Side-chain preferences of a nanobody against a P-II family nitrogen regulator

The starting design is a nanobody that sits against the helices and adjoining loops of its target, a P-II family nitrogen regulator from Bacillota. All structures and binding outcomes here are computed predictions, with no assay behind them.

Target sequence: MQMLVFITKQTECINPILADLLNRNISGATVIDCEGMLKAINESSIDPPPVFGSLRHFINPGQETVKMLMIIPRDDERLALVKQIIHEHAGRLDRPNTGIMFEIPVMNVEGVSKKS

Starting nanobody: QVQLQESGGGLVQPGGSLRLSCAASGFTISSYRMSWVRQAPGEGREWVSSIFSKDGKTYYADSVKGRFTIARDNVKNTLYLLMDSLKSDDTAVYYCARAEDDDGPEYDSWGQGTQVTVSS

The predicted pose of the binder on its target:
């Protein structure tokens, strides 16, 4: 089995993705609120390197929300459905700063319903 | 009575193309999720592609994406798998399957299969 991980700054796409997953009777997605390196640097007391110092005035210090979606689809068909739903809402991931998606092999999965 | 019959398999060189057909009878293929599933010798069954009843959307395993195309002809009540850029790893018996419902994991009807052999 594979765990699919999708991390994005386009957080507005998460709710439409979850809705489409439910419409396909795909359950078990977990969404985690995350913090990217740039937000972590801005909110810390860490003094940036001189190069980063020159870049700070171009960076909006507002809330940059990053979300991570995790799901363990029960088979390869469901995995393909989830990936396509993500692409439909998040667009192409080959452009900079759009997001990242990857799979992790998992062993001995418990607590997964065969029907859902 | 529901029946599925695959055809169009054969021997092909790497890089070649084949079109598989699955003639359906006893039901309307546009009313069901239809899938291709393959089985290589000594292996378990591997899902290849599906086409959904609700919206006609198509889905592919990563191993065949960009090379294979699933399609259906509702007039002929026939499912197709167009296979291009074939590799030795595509060697398998290919089965046509009907899903019990559009969103569930179960298949309730299977064909007999058609052999595809890709050899150099």
């Amino acid at each position: 089995m594979q765990m699919l991980v999708f991390i994005t700054k386009q957080t507005e796409c998460i709710n439409p993705i979850l809705a489409d997953l439910l419409n396909r009777n795909i359950s078990g997605a977990t969404v985690i609120d995350c913090e990217g390196m740039l937000k972590a640097i801005n909110e810390s007391s860490i003094d940036p390197p001189p190069v980063f110092g020159s870049l700070r005035h171009f960076i909006n210090p507002g809330q940059e929300t990053v979300k991570m979606l995790m799901i363990i689809p029960r088979d390869d068909e469901r995995l393909a459905l989830v990936k396509q739903i993500i692409h439909e809402h998040a667009g192409r991931l080959d452009r900079p700063n759009t997001g990242i998606m990857f799979e992790i092999p998992v062993m001995n999965v418990e607590g997964v319903s065969k029907k859902s | 009575q529901v029946q599925l019959q695959e055809s169009g398999g054969g021997l092909v060189q790497p890089g070649g193309s084949l079109r598989l057909s699955c003639a359906a009878s006893g039901f309307t293929i546009s009313s069901y999720r239809m899938s291709w599933v393959r089985q290589a010798p000594g292996e378990g069954r591997e899902w290849v592609s599906s086409i959904f009843s609700k919206d006609g959307k198509t889905y592919y395993a990563d191993s065949v994406k960009g090379r294979f195309t699933i399609a259906r002809d509702n007039v002929k009540n026939t499912l197709y798998l167009l296979m291009d850029s074939l590799k030795s790893d595509d060697t398998a018996v290919y089965y046509c399957a009907r899903a019990e419902d559009d969103d569930g994991p179960e298949y309730d009807s299977w064909g007999q299969g058609t052999q595809v052999t890709v050899s150099s």

Numbering runs sequentially along each chain, without an antibody scheme. The binder's R33, S50 and Y107 converge on target E77, while its W47, F52 and Y59 cover the surface around target A80 and L81. Binder D55, K57 and D62 form salt bridges with target R24, E88 and K83, respectively. Each step mutates the current lead, initially this design.

As a result of R33→E + D103→E, predicted affinity falls sharply. Binder R33, in CDR1, pairs with target E77, and D103, in CDR3, lies against target R24 and N25, but the variant has no reliable placement. A glutamate at 33 would face another acid, a plausible source of repulsion, although neither mutation is tested alone.

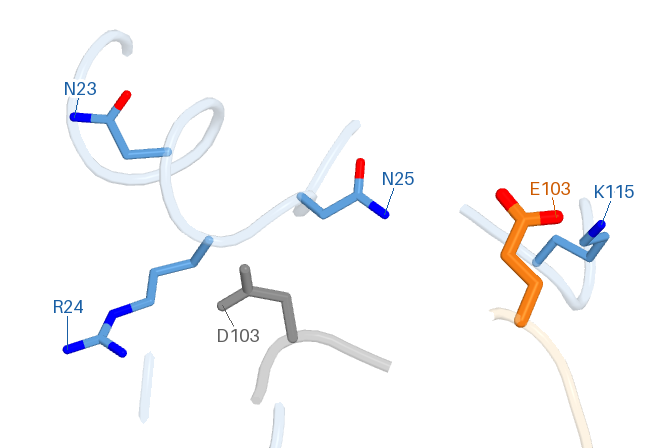
D103→E overlaid on the earlier pose, with the old side chain gray, the new one orange and target residues, including R24 and N25, blue. The close-ups each come from a single predicted structure, whose polar contacts are dashed; the text follows the consensus of the predictions, so the two can differ.

D102→E + Y107→K yields a binder predicted to grip more firmly, and it becomes the current lead. In CDR3, E102 grazes target N25, R74 and R78, where aspartate makes no lasting contact, while K107 gives up the tyrosine's hydrogen bond to target E77. The pose also shifts, and the contacts do not readily explain the gain.

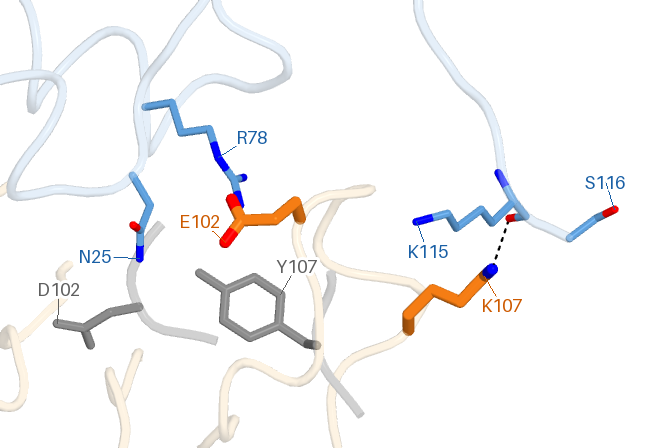
D102→E + Y107→K near target N25 and R78, with the old binder overlaid on the new pose.

The prediction for F52→Q + D55→Y + P105→H is a large loss. In the lead's CDR2, F52 rests on target R24 and D55 pairs with its charge, while P105 in CDR3 only brushes target D75. The variant cannot be placed with confidence, perhaps because the arginine loses both an aromatic neighbor and an acidic partner.

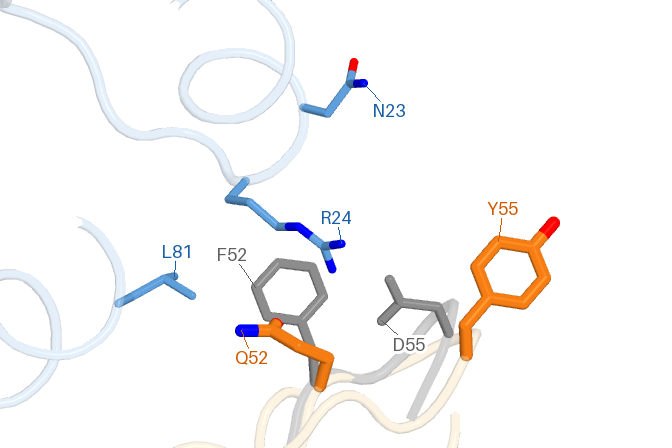
F52→Q + D55→Y overlaid on the earlier pose, beside target N23, R24 and L81.

The D103→K variant's predicted engagement with the target fades. In the current lead, binder D103 forms a salt bridge with target R74. Lysine would put like charges together, which may be why no dependable pose emerges.

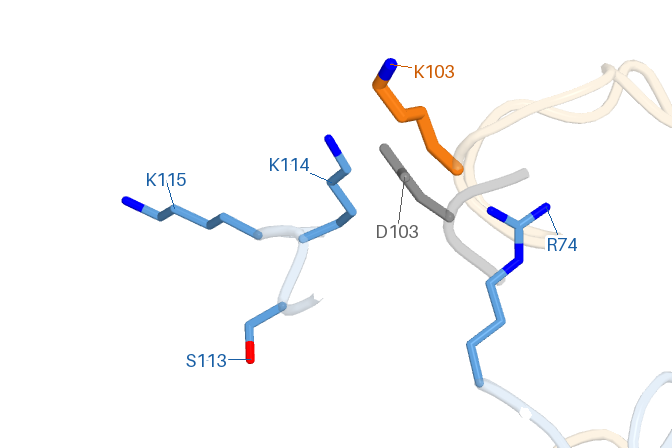
D103→K with target R74, K114 and K115.

With R33→A included, the binder is expected to fall far behind the current lead. Alanine cannot keep the salt bridge to target E77, and the binding position becomes uncertain. This isolated mutation suggests that the bridge is worth much more than any relief from removing a positive charge near target R78.

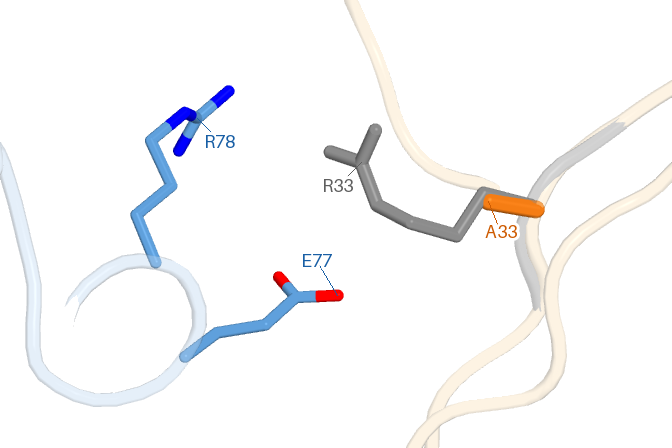
R33→A overlaid on the earlier pose, beside target E77 and R78.

Following E102→S + D103→A, modelled affinity decreases. The mutations remove the acid that skims target N25, R74 and R78 and the one that bridges to R74, leaving no well-defined pose. This basic patch seems to favor negative charge on CDR3, though the step cannot apportion the loss.

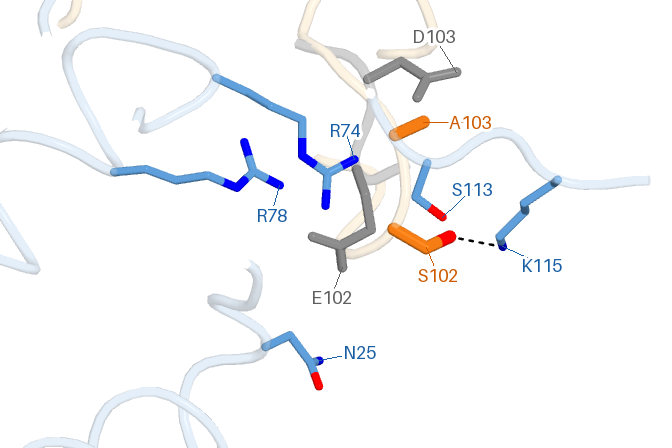
E102→S + D103→A with target N25, R74 and R78.

F52→Y + K54→R + K57→Y gives a firmer predicted grip, and all three mutations pass into the current lead. Binder K57 pairs with target E88 but sits near the like charge of target R24. Its replacement, Y57, lies across target R24, L81, Q84 and E88 and hydrogen-bonds to Q84 and E88. A tyrosine plausibly suits this mixed surface, offering a ring for the hydrocarbon parts and a hydroxyl for the polar ends. Binder Y52 keeps the contact with target R24 and adds L81, while position 54 has no stable partner before or after. Elsewhere, binder K107 gains a salt bridge to target E77. The credit belongs to the set.

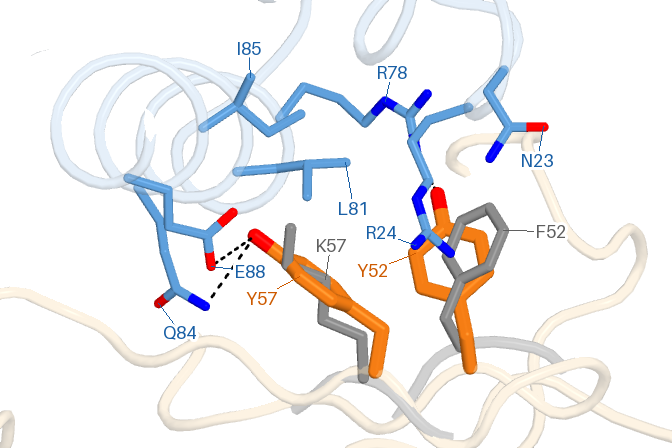
K57→Y + F52→Y with target R24, L81, Q84 and E88.

For R33→H + S35→N, the computed result is a heavy loss. Binder S35 only just reaches target E77, whereas R33 forms a salt bridge with it, and the variant finds no convincing pose. Histidine, shorter and mostly neutral, is probably a poor substitute for arginine, though the asparagine may contribute.

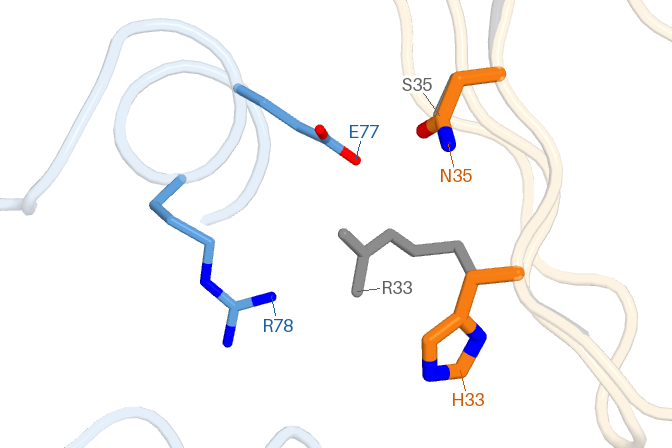
R33→H + S35→N overlaid on the earlier pose, near target E77 and R78.

Engagement by the R33→L + Y57→D variant is predicted to weaken greatly. Leucine offers target E77 no charge, and aspartate replaces the broad tyrosine contact with an acid near target E88. Either change could account for the lack of a trustworthy pose.

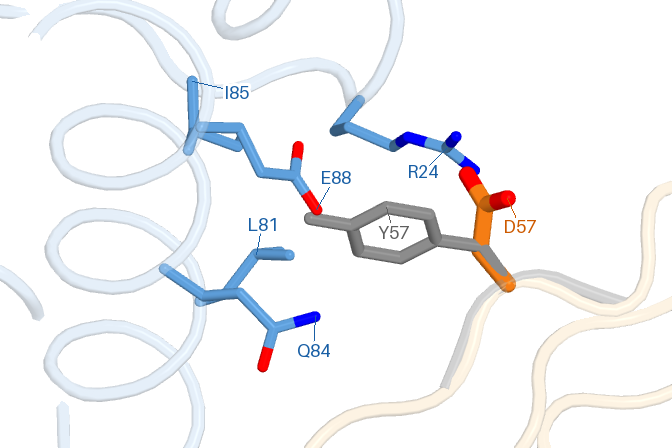
Y57→D overlaid on the earlier pose, with target R24, L81, Q84 and E88.

A binder carrying S50→K + Y52→L + Y57→F is expected to trail the current lead by a wide margin. The mutations remove the S50 hydroxyl that bonds to target E77, the Y52 ring on target R24 and L81, and the Y57 hydroxyl that bonds to target Q84 and E88. Lysine might complement E77 in charge yet be too bulky, but with the placement unresolved, the cause remains open.

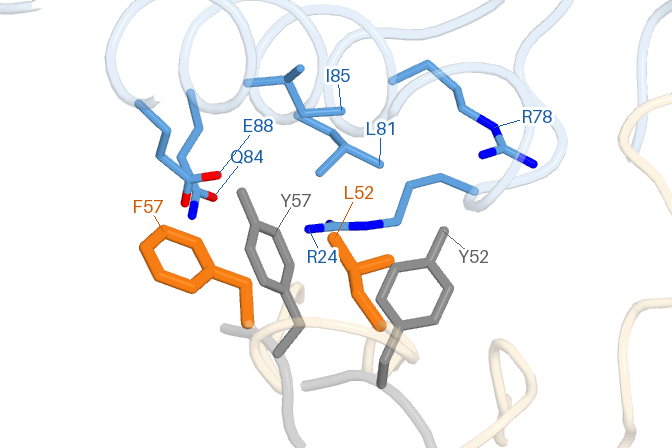
Y57→F + Y52→L with target R24, L81, Q84 and E88.

As a result of K107→Y, predicted affinity increases, and this reversion joins the current lead. A hydrogen bond to target E77 replaces the lysine's salt bridge, and binder D103 and G104 gain backbone hydrogen bonds with target R74. Since binder R33 already supplies a countercharge, a neutral donor may serve better here. The result also hints that the earlier paired gain owes more to D102→E, although the backgrounds differ.

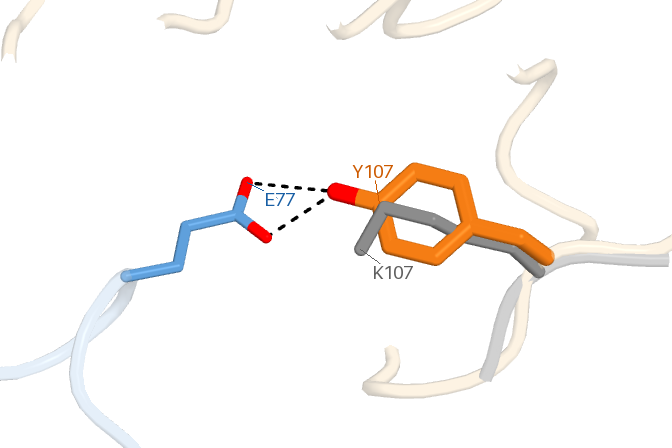
K107→Y beside target E77.

T58→L + G104→N yields a binder modelled to hold the target less firmly. Binder position 58 keeps its backbone hydrogen bond to target Q84, but N104 loses the glycine's backbone bond to target R74, and neighboring D103 loses hydrogen bonds to target N25 and R78. Glycine may allow a loop shape that asparagine disturbs, though a cost from leucine is not excluded.

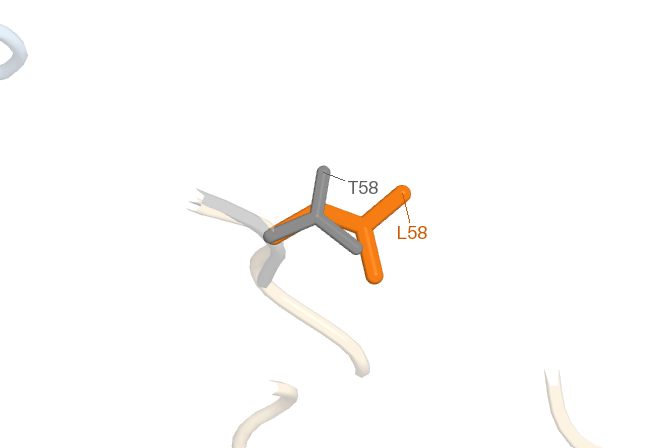
T58→L, with no target residue close enough to be drawn.

The predicted outcome of Y57→K + Y59→F + P105→W is a loss. Binder W105 exchanges the proline's contact with target R74 for wider packing that includes I26 and L81, plus hydrogen bonds to the target backbone at R24 and N25. However, F59 cannot hydrogen-bond to target E77, and K57 trades the tyrosine's contacts for a bridge to target E88 and a like charge near R24. The added packing apparently fails to cover these costs.

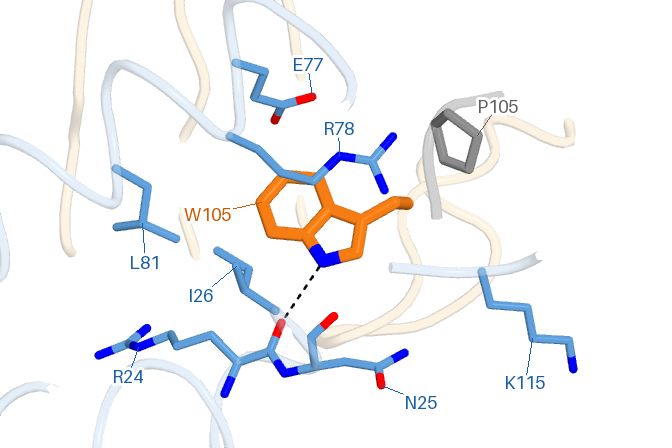
P105→W among target R24, N25, I26, E77, R78 and L81.

The D55→G + T58→E + E100→D variant's computed engagement declines. Glycine removes the salt bridge to target R24, while binder position 58 retains its backbone bond to target Q84 and position 100 still has no persistent contact. The missing bridge is the likeliest explanation, but it is not isolated.

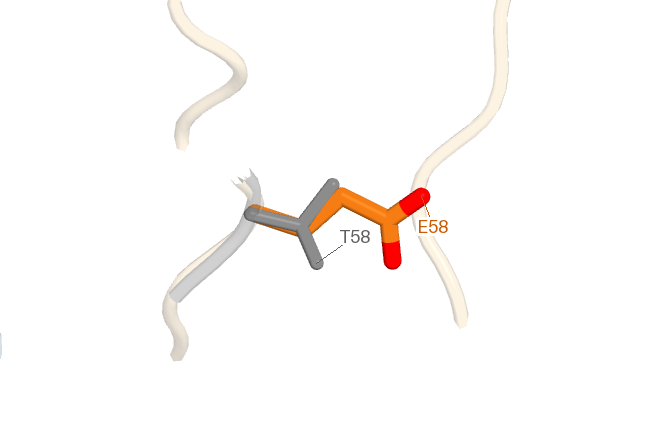
T58→E, with no target residue near enough to show.

With I29→V in place, the binder is expected to track the current lead closely, and the mutation is not kept. Neither side chain at this CDR1 position makes sustained contact with the target, consistent with a neutral exchange.

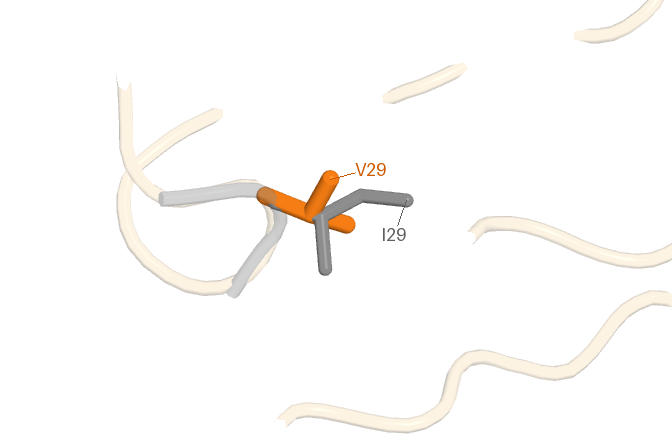
I29→V, with no target residue within drawing range.

Following Y57→K, predicted affinity drops steeply. Lysine forms a salt bridge with target E88, but it approaches the positive charge of target R24 and forfeits the tyrosine's packing and hydrogen bonds. Binder T58 and Y59 also lose hydrogen bonds to target Q84 and E77, respectively. This step isolates the value of Y57, and suggests that Y59→F + P105→W partly cushions its removal in the earlier combination.

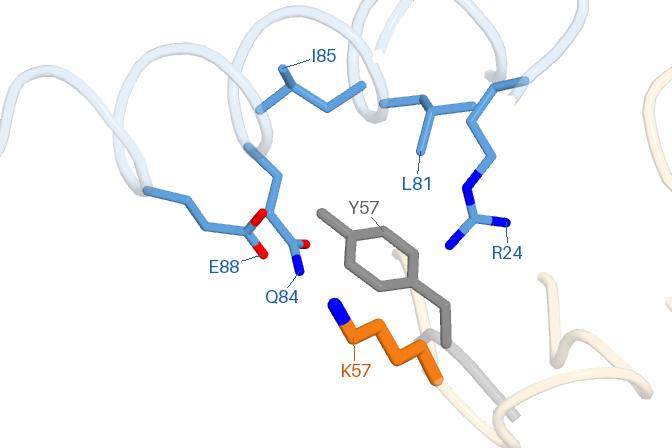
Y57→K with target R24, L81, Q84 and E88.

The best design overall carries F52→Y + K54→R + K57→Y + D102→E. Its interface is modelled with confidence, and it is predicted to bind far better than the starting nanobody.

Final sequence: QVQLQESGGGLVQPGGSLRLSCAASGFTISSYRMSWVRQAPGEGREWVSSIYSRDGYTYYADSVKGRFTIARDNVKNTLYLLMDSLKSDDTAVYYCARAEDEDGPEYDSWGQGTQVTVSS

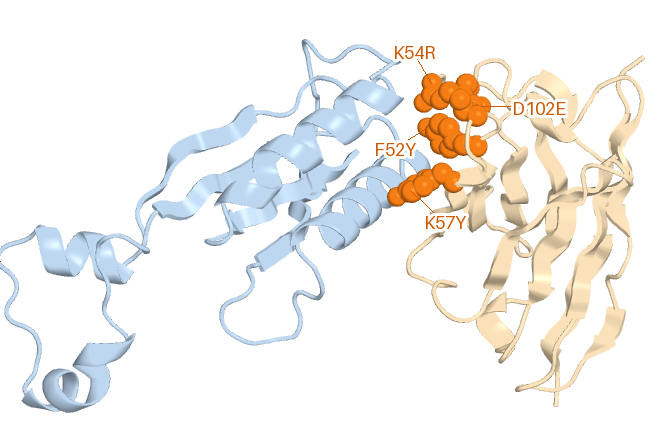
The final complex, with the target pale blue, the binder pale orange and side chains that differ from the start as orange spheres.

The predictions favor a binder that surrounds target E77 with arginine at 33 and hydroxyl groups at 50, 59 and 107. They favor tyrosine at binder position 57, spanning target R24, L81, Q84 and E88, supported by an aromatic ring at 52 and an acid at 55. Facing target N25, R74 and R78, they favor a CDR3 with acids at 102 and 103 and glycine at 104. Single mutations support the choices at 33, 57, 103 and 107, while the rest are inferred from combinations. The changes to avoid, on these predictions, are replacing binder R33, placing lysine at 57 or 103 beside the target's arginines, and giving up existing hydrogen bonds in exchange for more packing elsewhere.